# Nanobody substitutions against an archaeal PIN domain-containing protein

The target is a PIN domain-containing protein from Archaea: MRAVLDTNVFISGIFWKGQASKVISHWKEGKFTLVVSLEIVSEIITVLKDFKIQLPGDMIKEWSDLIVRNSLVVETSEKLNVVRDDQKDNMFIEAAVAGNADYIVSQDNNLLKLKEYRRIKIVSPEDFIGLFE

The starting nanobody, numbered sequentially like the target: QVQLVESGGGLVQAGGSLRLSCAASGSDFEIAYMGWYRQAPGKQRELVAAITEVDSIYYGDFVKGRFTISRGNAKNTVYLQMNSLSVEDTAVYYCAAVSMDPRSKFYAYWGQGTQVTVSS

The predicted pose of the binder on its target:
């Protein structure tokens, strides 16, 4: 099973107890393959570096290395305009298409309201975790 | 909205110990990150220790095992146990907290700071 996580699910999983942190734990346990693009990795790193409080530098490096070493890294060639209200959301769909992902895991209503794109199911963290129970 | 109250600073001899505490109040938002930062006169503020809601812990390089951050039993409370203190540890120590909205905003809060002075 292959899945793309939106940036907010990933960031939430690093810091908060909850469904997003369970998704991250399942990934670390090898229960699914995380699909990322360089754009997605760059956005995660940018959000961590652009905190209003200086986060530990070794934390950012540790997560960057973990993602790159333990993910299916894809190059996206097809530009999509599926989500008009938030153009950044299209990069998750683009990565999911390029990586033949089964799921996109998101908390964003603009993505969630699509429910599905080209057989890729768009689900909440809670619904995604439910697949493993 | 969030208010941070530090305590436990003071004057201590080199080689001694202090325990700092910080409690956050005044917000219904969940605090995802709490940390200690320090600033000596004429220096930039630097990380001492931090802890996340999922109990990931980080230390500044200068800590070298001398300090320990921990979460208290009370909601949104952290401690910093500082051992083997040296003159170079003299600084104002600030508590910091981040509450996070997963989609849109991070909110950062700073305490007033507590002075730690290490005499030789």
């Amino acid at each position: 099973m292959r899945a793309v996580l939106d940036t907010n699910v990933f960031i939430s999983g690093i810091f908060w107890k909850g469904q997003a942190s369970k998704v991250i734990s399942h990934w670390k346990e090898g229960k699914f393959t995380l699909v990322v693009s360089l754009e997605i990795v760059s956005e995660i790193i940018t959000v961590l570096k652009d905190f209003k409080i200086q986060l530990p530098g070794d934390m950012i490096k540790e997560w960057s290395d973990l993602i790159v070493r333990n993910s299916l890294v894809v190059e996206t060639s097809e530009k999509l305009n599926v989500v008009r209200d938030d153009q950044k959301d299209n990069m998750f769909i683009e990565a999911a298409v390029a990586g033949n992902a089964d799921y996109i895991v998101s908390q964003d209503n603009n993505l969630l309201k699509l429910k599905e794109y080209r057989r890729i199911k768009i689900v909440s963290p809670e619904d995604f975790i439910g697949l493993f129970e | 909205q969030v208010q941070l109250v530090e305590s436990g600073g003071g004057l201590v001899q080199a080689g001694g110990s202090l325990r700092l505490s910080c409690a956050a109040s005044g917000s219904d938002f969940e605090i995802a990150y709490m940390g200690w930062y320090r600033q000596a006169p004429g220096k930039q503020r630097e990380l001492v220790a931090a802890i996340t809601e999922v109990d990931s812990i980080y230390y500044g390089d200068f800590v070298k095992g001398r300090f320990t951050i921990s979460r208290g039993n009370a909601k949104n409370t952290v401690y910093l146990q500082m051992n083997s203190l040296s003159v170079e540890d003299t600084a104002v120590y600030y508590c910091a907290a981040v509450s996070m909205d997963p989609r849109s905003k991070f909110y950062a809060y700073w305490g007033q700071g507590t002075q730690v002075t290490v005499s030789s």

All structures and changes in binding described here are computed predictions, unconfirmed by measurement.

## The binder's CDR3 loop

What is the predicted impact of F106I on binding strength? It is essentially unaffected, so the starting design remains the parent, the best design so far. Binder F106 rests against target I11, V47 and F51, whereas isoleucine reaches only F51. Binder M100 picks up the contact with target I11, which may offset the loss of the ring.

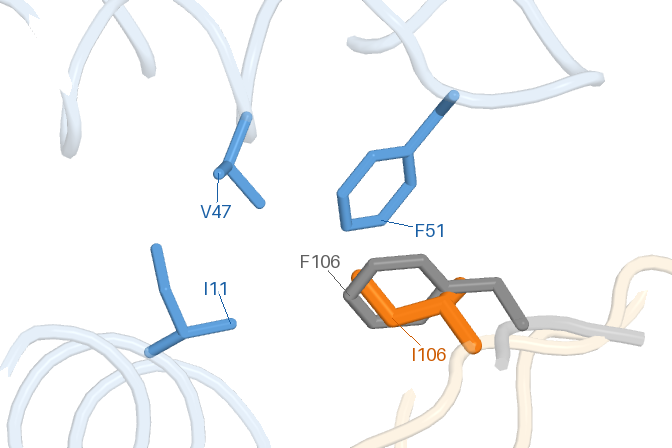
F106I, with the old side chain in gray, the new one in orange, and target I11, V47 and F51 in blue. Throughout, dashed lines are the polar contacts of just the one model drawn; the description keeps to bonds found in a majority of the models.

What's the binding verdict on Y109I? No real change is predicted, and the parent stays. Neither tyrosine nor isoleucine makes a lasting contact with the target from this CDR3 position, which probably explains the indifference.

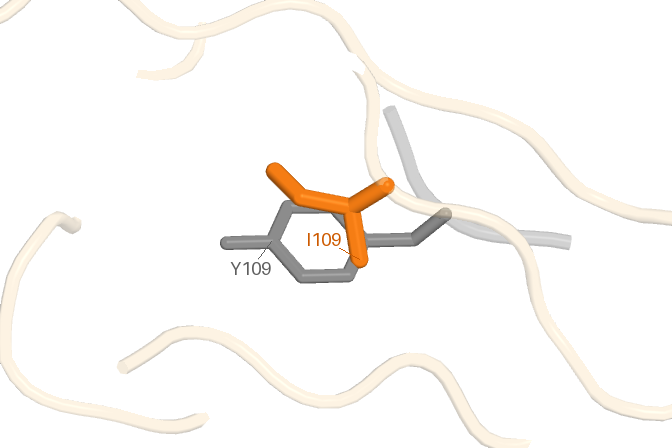
Y109I, with no target residue near enough to be drawn.

## Around target F15, W16 and F51

Is A32G, in CDR1, predicted to be a gain-of-affinity substitution? Yes, modelled affinity improves greatly, and this variant becomes the parent. Alanine sits against target F15 and W16, while glycine only grazes them, and binder V54 gains a backbone-to-backbone hydrogen bond with F15. Removing the methyl group may let the neighboring CDR2 loop settle against the target.

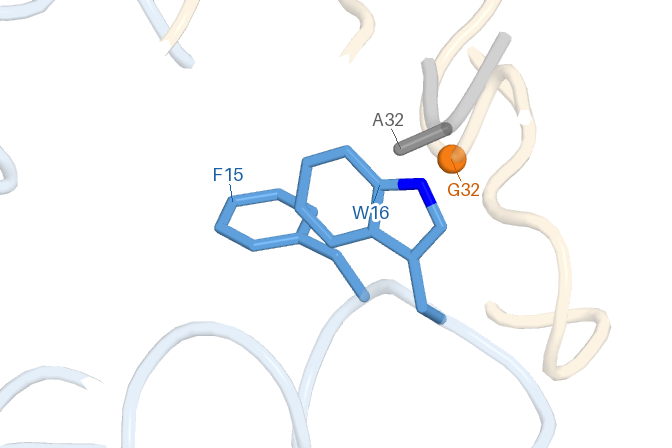
A32G beside target F15 and W16.

How does V98T, in CDR3, fare against the target compared with the parent? It fares worse in the prediction and is dropped. Threonine contacts target F51 and I53 as valine does, but brings a hydroxyl to two hydrophobic side chains, where shedding water is probably costly. Binder V54 also loses its packing and backbone hydrogen bond with target F15.

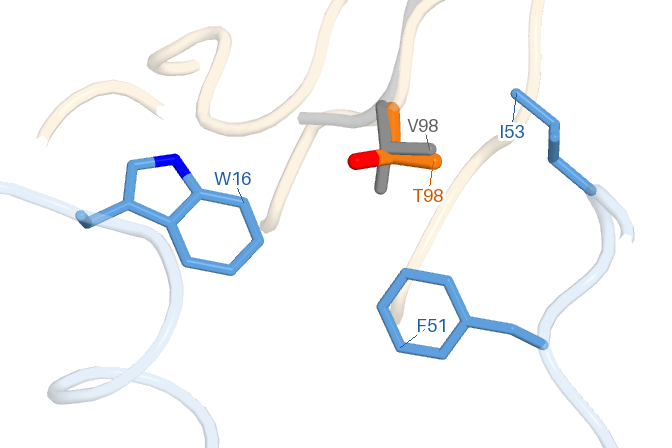
V98T with target W16, F51 and I53.

What does E53L, in CDR2, do to binding strength? Predicted strength decreases, so glutamate stays. Leucine preserves the backbone hydrogen bond with target F15 and the contact with W16, but neither touches target K17 nor bonds to its backbone. Binder V54 also loses its bond to target F15. A new contact between binder E30 and target W16 apparently cannot repay these losses.

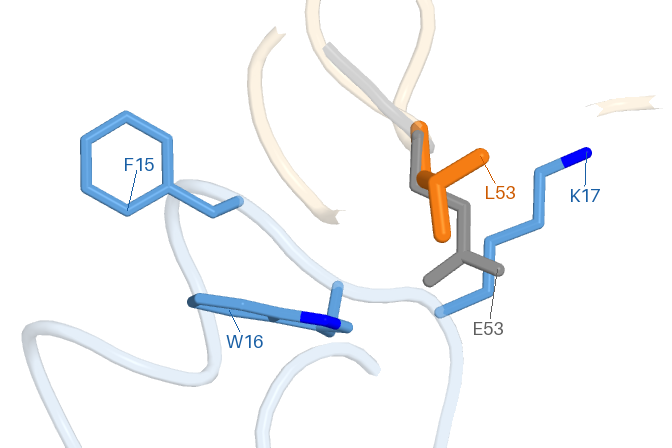
E53L alongside target F15, W16 and K17.

What's the verdict on G32V? It is unfavorable, with weaker binding predicted, and glycine is kept. Valine presses on target F15, but two hydrogen bonds disappear: binder E30 to target W16, and binder V54 to target F15. Gains elsewhere, including a salt bridge from binder D55 to target K17, do not rescue it. Since glycine beats both alanine and valine, this spot seems to have little room for a side chain.

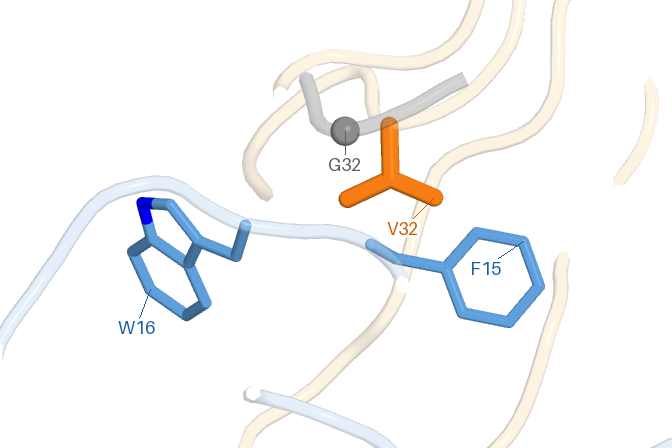
G32V next to target F15 and W16.

Is V98N expected to raise affinity? No, it reduces computed affinity and is set aside. Asparagine still touches target F51 and I53, but binder S104 loses contact with target N8, and binder R71 comes near the similarly positive target K17. As with threonine, the likely problem is a polar group on a hydrophobic patch.

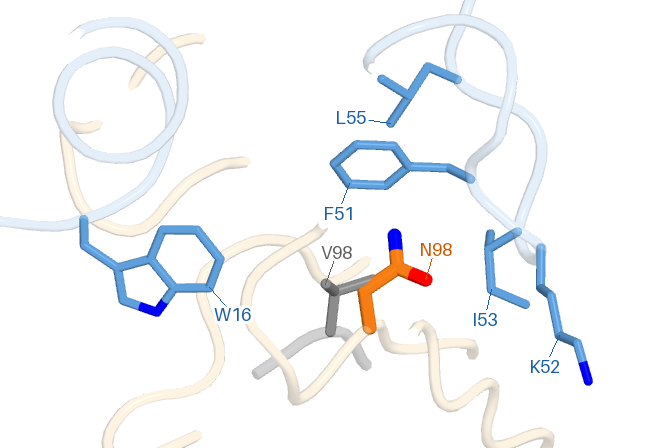
V98N among target W16, F51, K52, I53 and L55.

## The target surface from I14 to M59

How does the CDR1 variant Y33W compare with the parent? It is predicted to fare about equally and is not carried forward. Tyrosine lies against target F15, I53, L55 and P56. Tryptophan gives up I53 and adds F51 and M59, so either aromatic ring seems able to cover this largely hydrophobic surface.

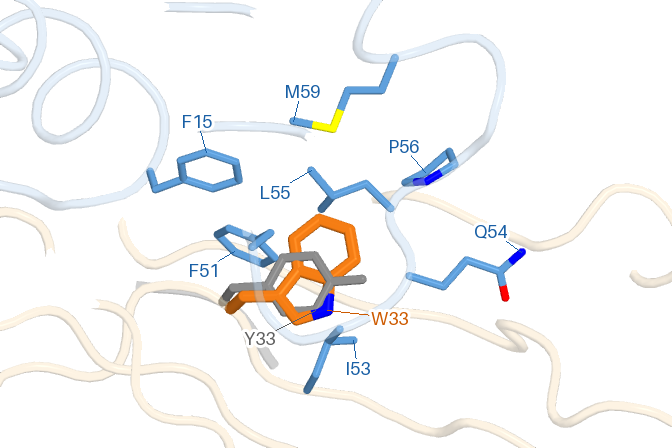
Y33W with target residues including F15, F51, I53, L55, P56 and M59.

What impact does V54F have on binding? Modelled strength hardly moves, and valine stays in CDR2. Phenylalanine keeps valine's contacts with target F15, W16 and K17 and extends to I14 and S21, while new hydrogen bonds form elsewhere. However, binder positions 53 and 54 both lose their backbone bonds to target F15, so gains and losses plausibly cancel.

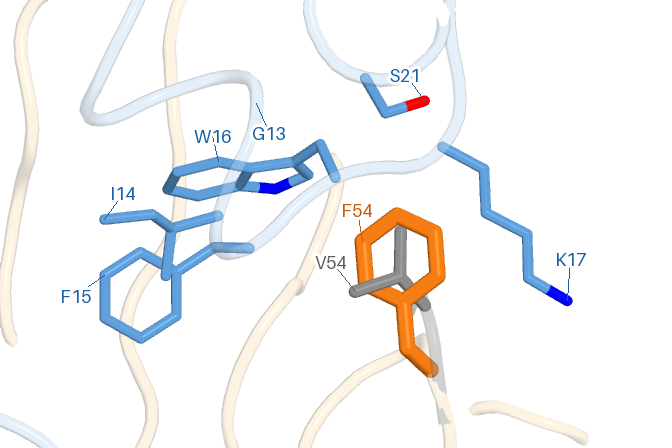
V54F near target G13, I14, F15, W16, K17 and S21.

What's the binding verdict on T52Y, also in CDR2? It is strongly unfavorable: predicted binding is much weaker, and the parent stands. Threonine touches only target F15, while tyrosine also reaches I14 and M59. Yet binder E53 loses its contact with target W16 and its hydrogen bond to K17, and binder Y37 comes off target I53. The bulky ring may wedge the surrounding interface apart.

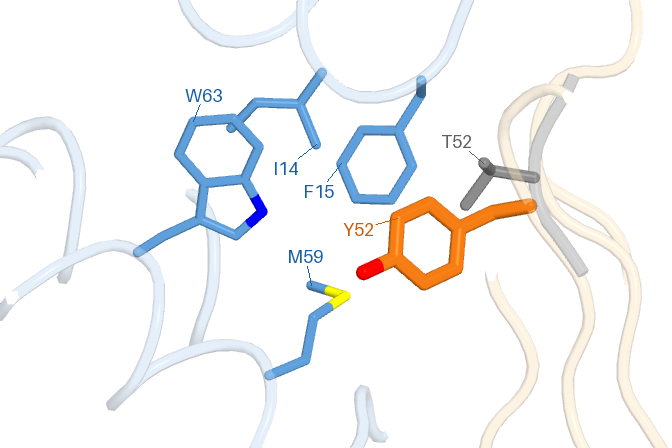
T52Y with target I14, F15, M59 and W63.

## CDR3 and CDR1 contacts

Is S104A a gain-of-affinity substitution in the model? No, predicted affinity is about unchanged, and serine remains. Both residues touch target N8 from CDR3, suggesting that the serine hydroxyl adds little in this parent.

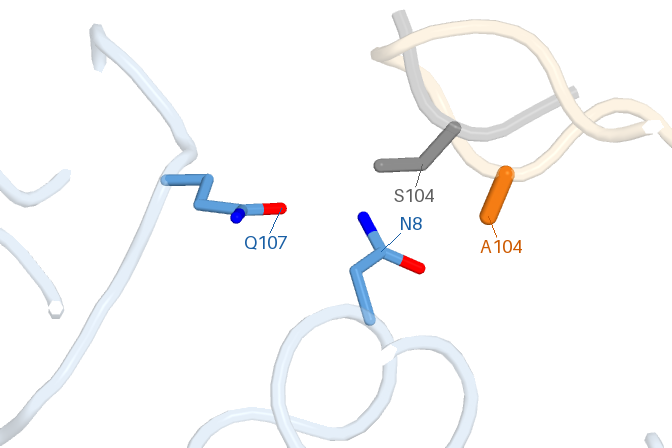
S104A beside target N8 and Q107.

How does Y33L fare relative to the parent? It is computed to fare worse and is discarded. Leucine holds on to target F15 but loses I53, L55 and P56. Binder V54 also loses its backbone bond to target F15, and binder D61 approaches target D58, another negative charge. Given that tryptophan is tolerated, position 33 appears to need the breadth of an aromatic ring.

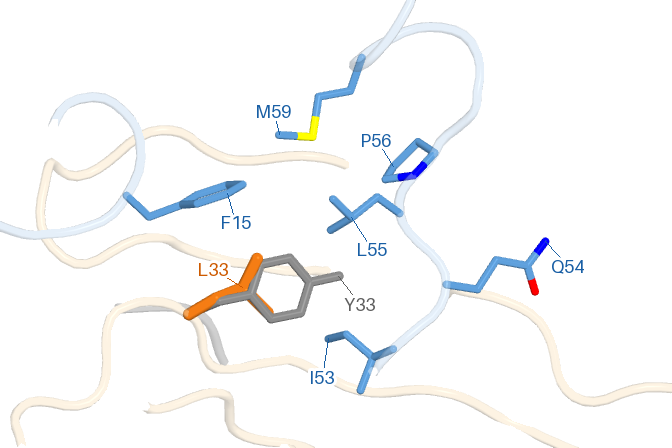
Y33L with target F15, I53, Q54, L55, P56 and M59.

How does I31L affect binding strength? The prediction shows no real effect, so isoleucine stays. Both isomers merely brush target W16 from CDR1, and moving the branch point probably changes little that the target can sense.

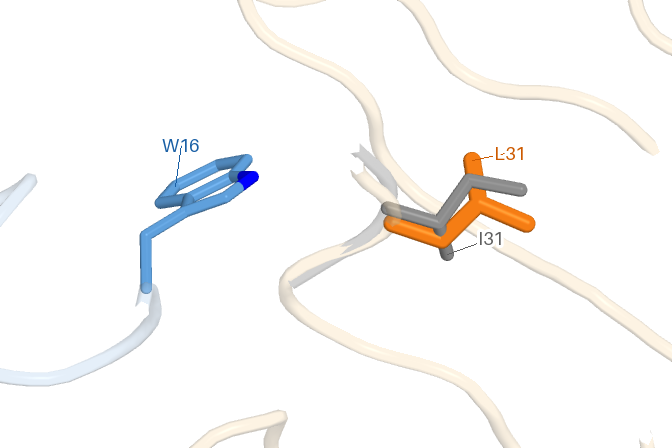
I31L near target W16.

What's the verdict on E30S, in CDR1? It is favorable, with stronger binding predicted, and it joins A32G in the parent. Glutamate bonds to target W16 only through its own backbone. Serine keeps that hydrogen bond and adds one from its side chain, while binder W110 gains one to the backbone of target K52. The short side chain seems to place its hydroxyl well for W16.

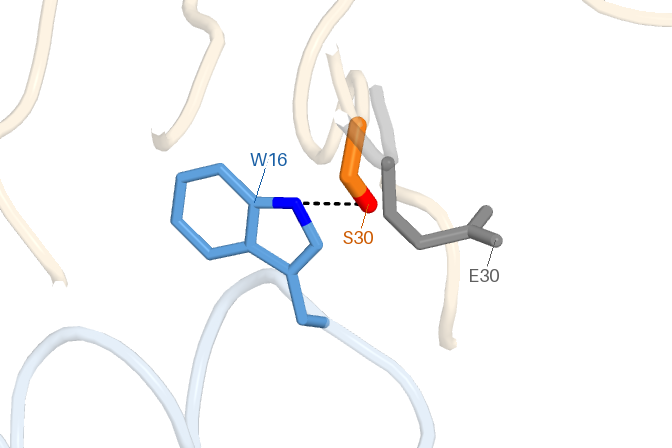
E30S next to target W16.

Is V98I predicted to increase affinity? Yes, computed affinity improves, and the substitution is kept. In this parent valine contacts target F51, as does isoleucine, and the backbone of binder S104 gains a hydrogen bond to target N8. The local contacts alone do not explain the gain, but an extra nonpolar carbon may fill the space better, in keeping with the poorer results for threonine and asparagine.

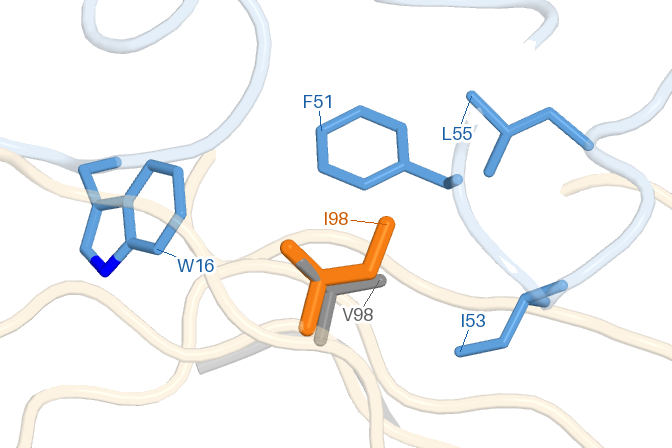
V98I among target W16, F51, I53 and L55.

## The whole interface

The best design of the series carries E30S, A32G and V98I and is predicted to bind far better than the start, with a confidently modelled interface.

Its sequence is: QVQLVESGGGLVQAGGSLRLSCAASGSDFSIGYMGWYRQAPGKQRELVAAITEVDSIYYGDFVKGRFTISRGNAKNTVYLQMNSLSVEDTAVYYCAAISMDPRSKFYAYWGQGTQVTVSS

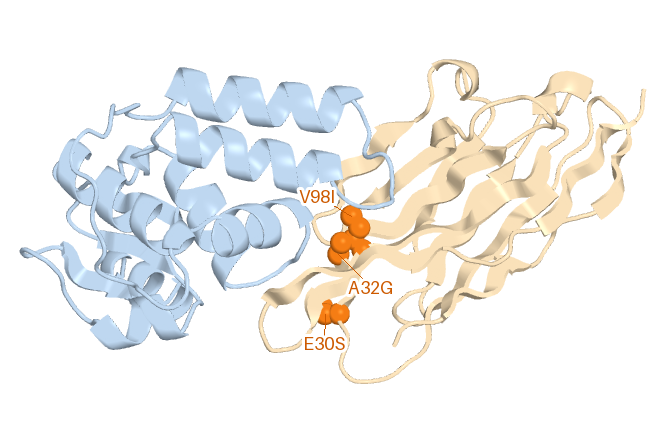
The final complex, with the target in pale blue, the binder in pale orange, and the E30S, A32G and V98I sites as orange spheres.

The predictions favor a close fit around target F15, W16 and K17. On the binder, that means glycine at 32, a short hydrogen-bonding serine at 30, a compact threonine at 52 and glutamate at 53. The backbones of binder 53 and 54 bond to target F15, although phenylalanine at 54 can trade those bonds for other contacts.

Across target F51, I53, L55, P56 and M59, they favor hydrophobic cover, with an aromatic ring at binder 33 and isoleucine at 98. The binder's Y37, L47, Y58, A108 and W110 also line this surface, but their preferences are untested. Binder positions 31, 104, 106 and 109 each tolerate the one substitution tried.

The predictions argue against a side chain at binder 32, a bulky ring at 52, leucine at 33 or 53, and polar residues at 98. Reaching more target residues is not favored in itself, especially when neighboring hydrogen bonds are lost in exchange.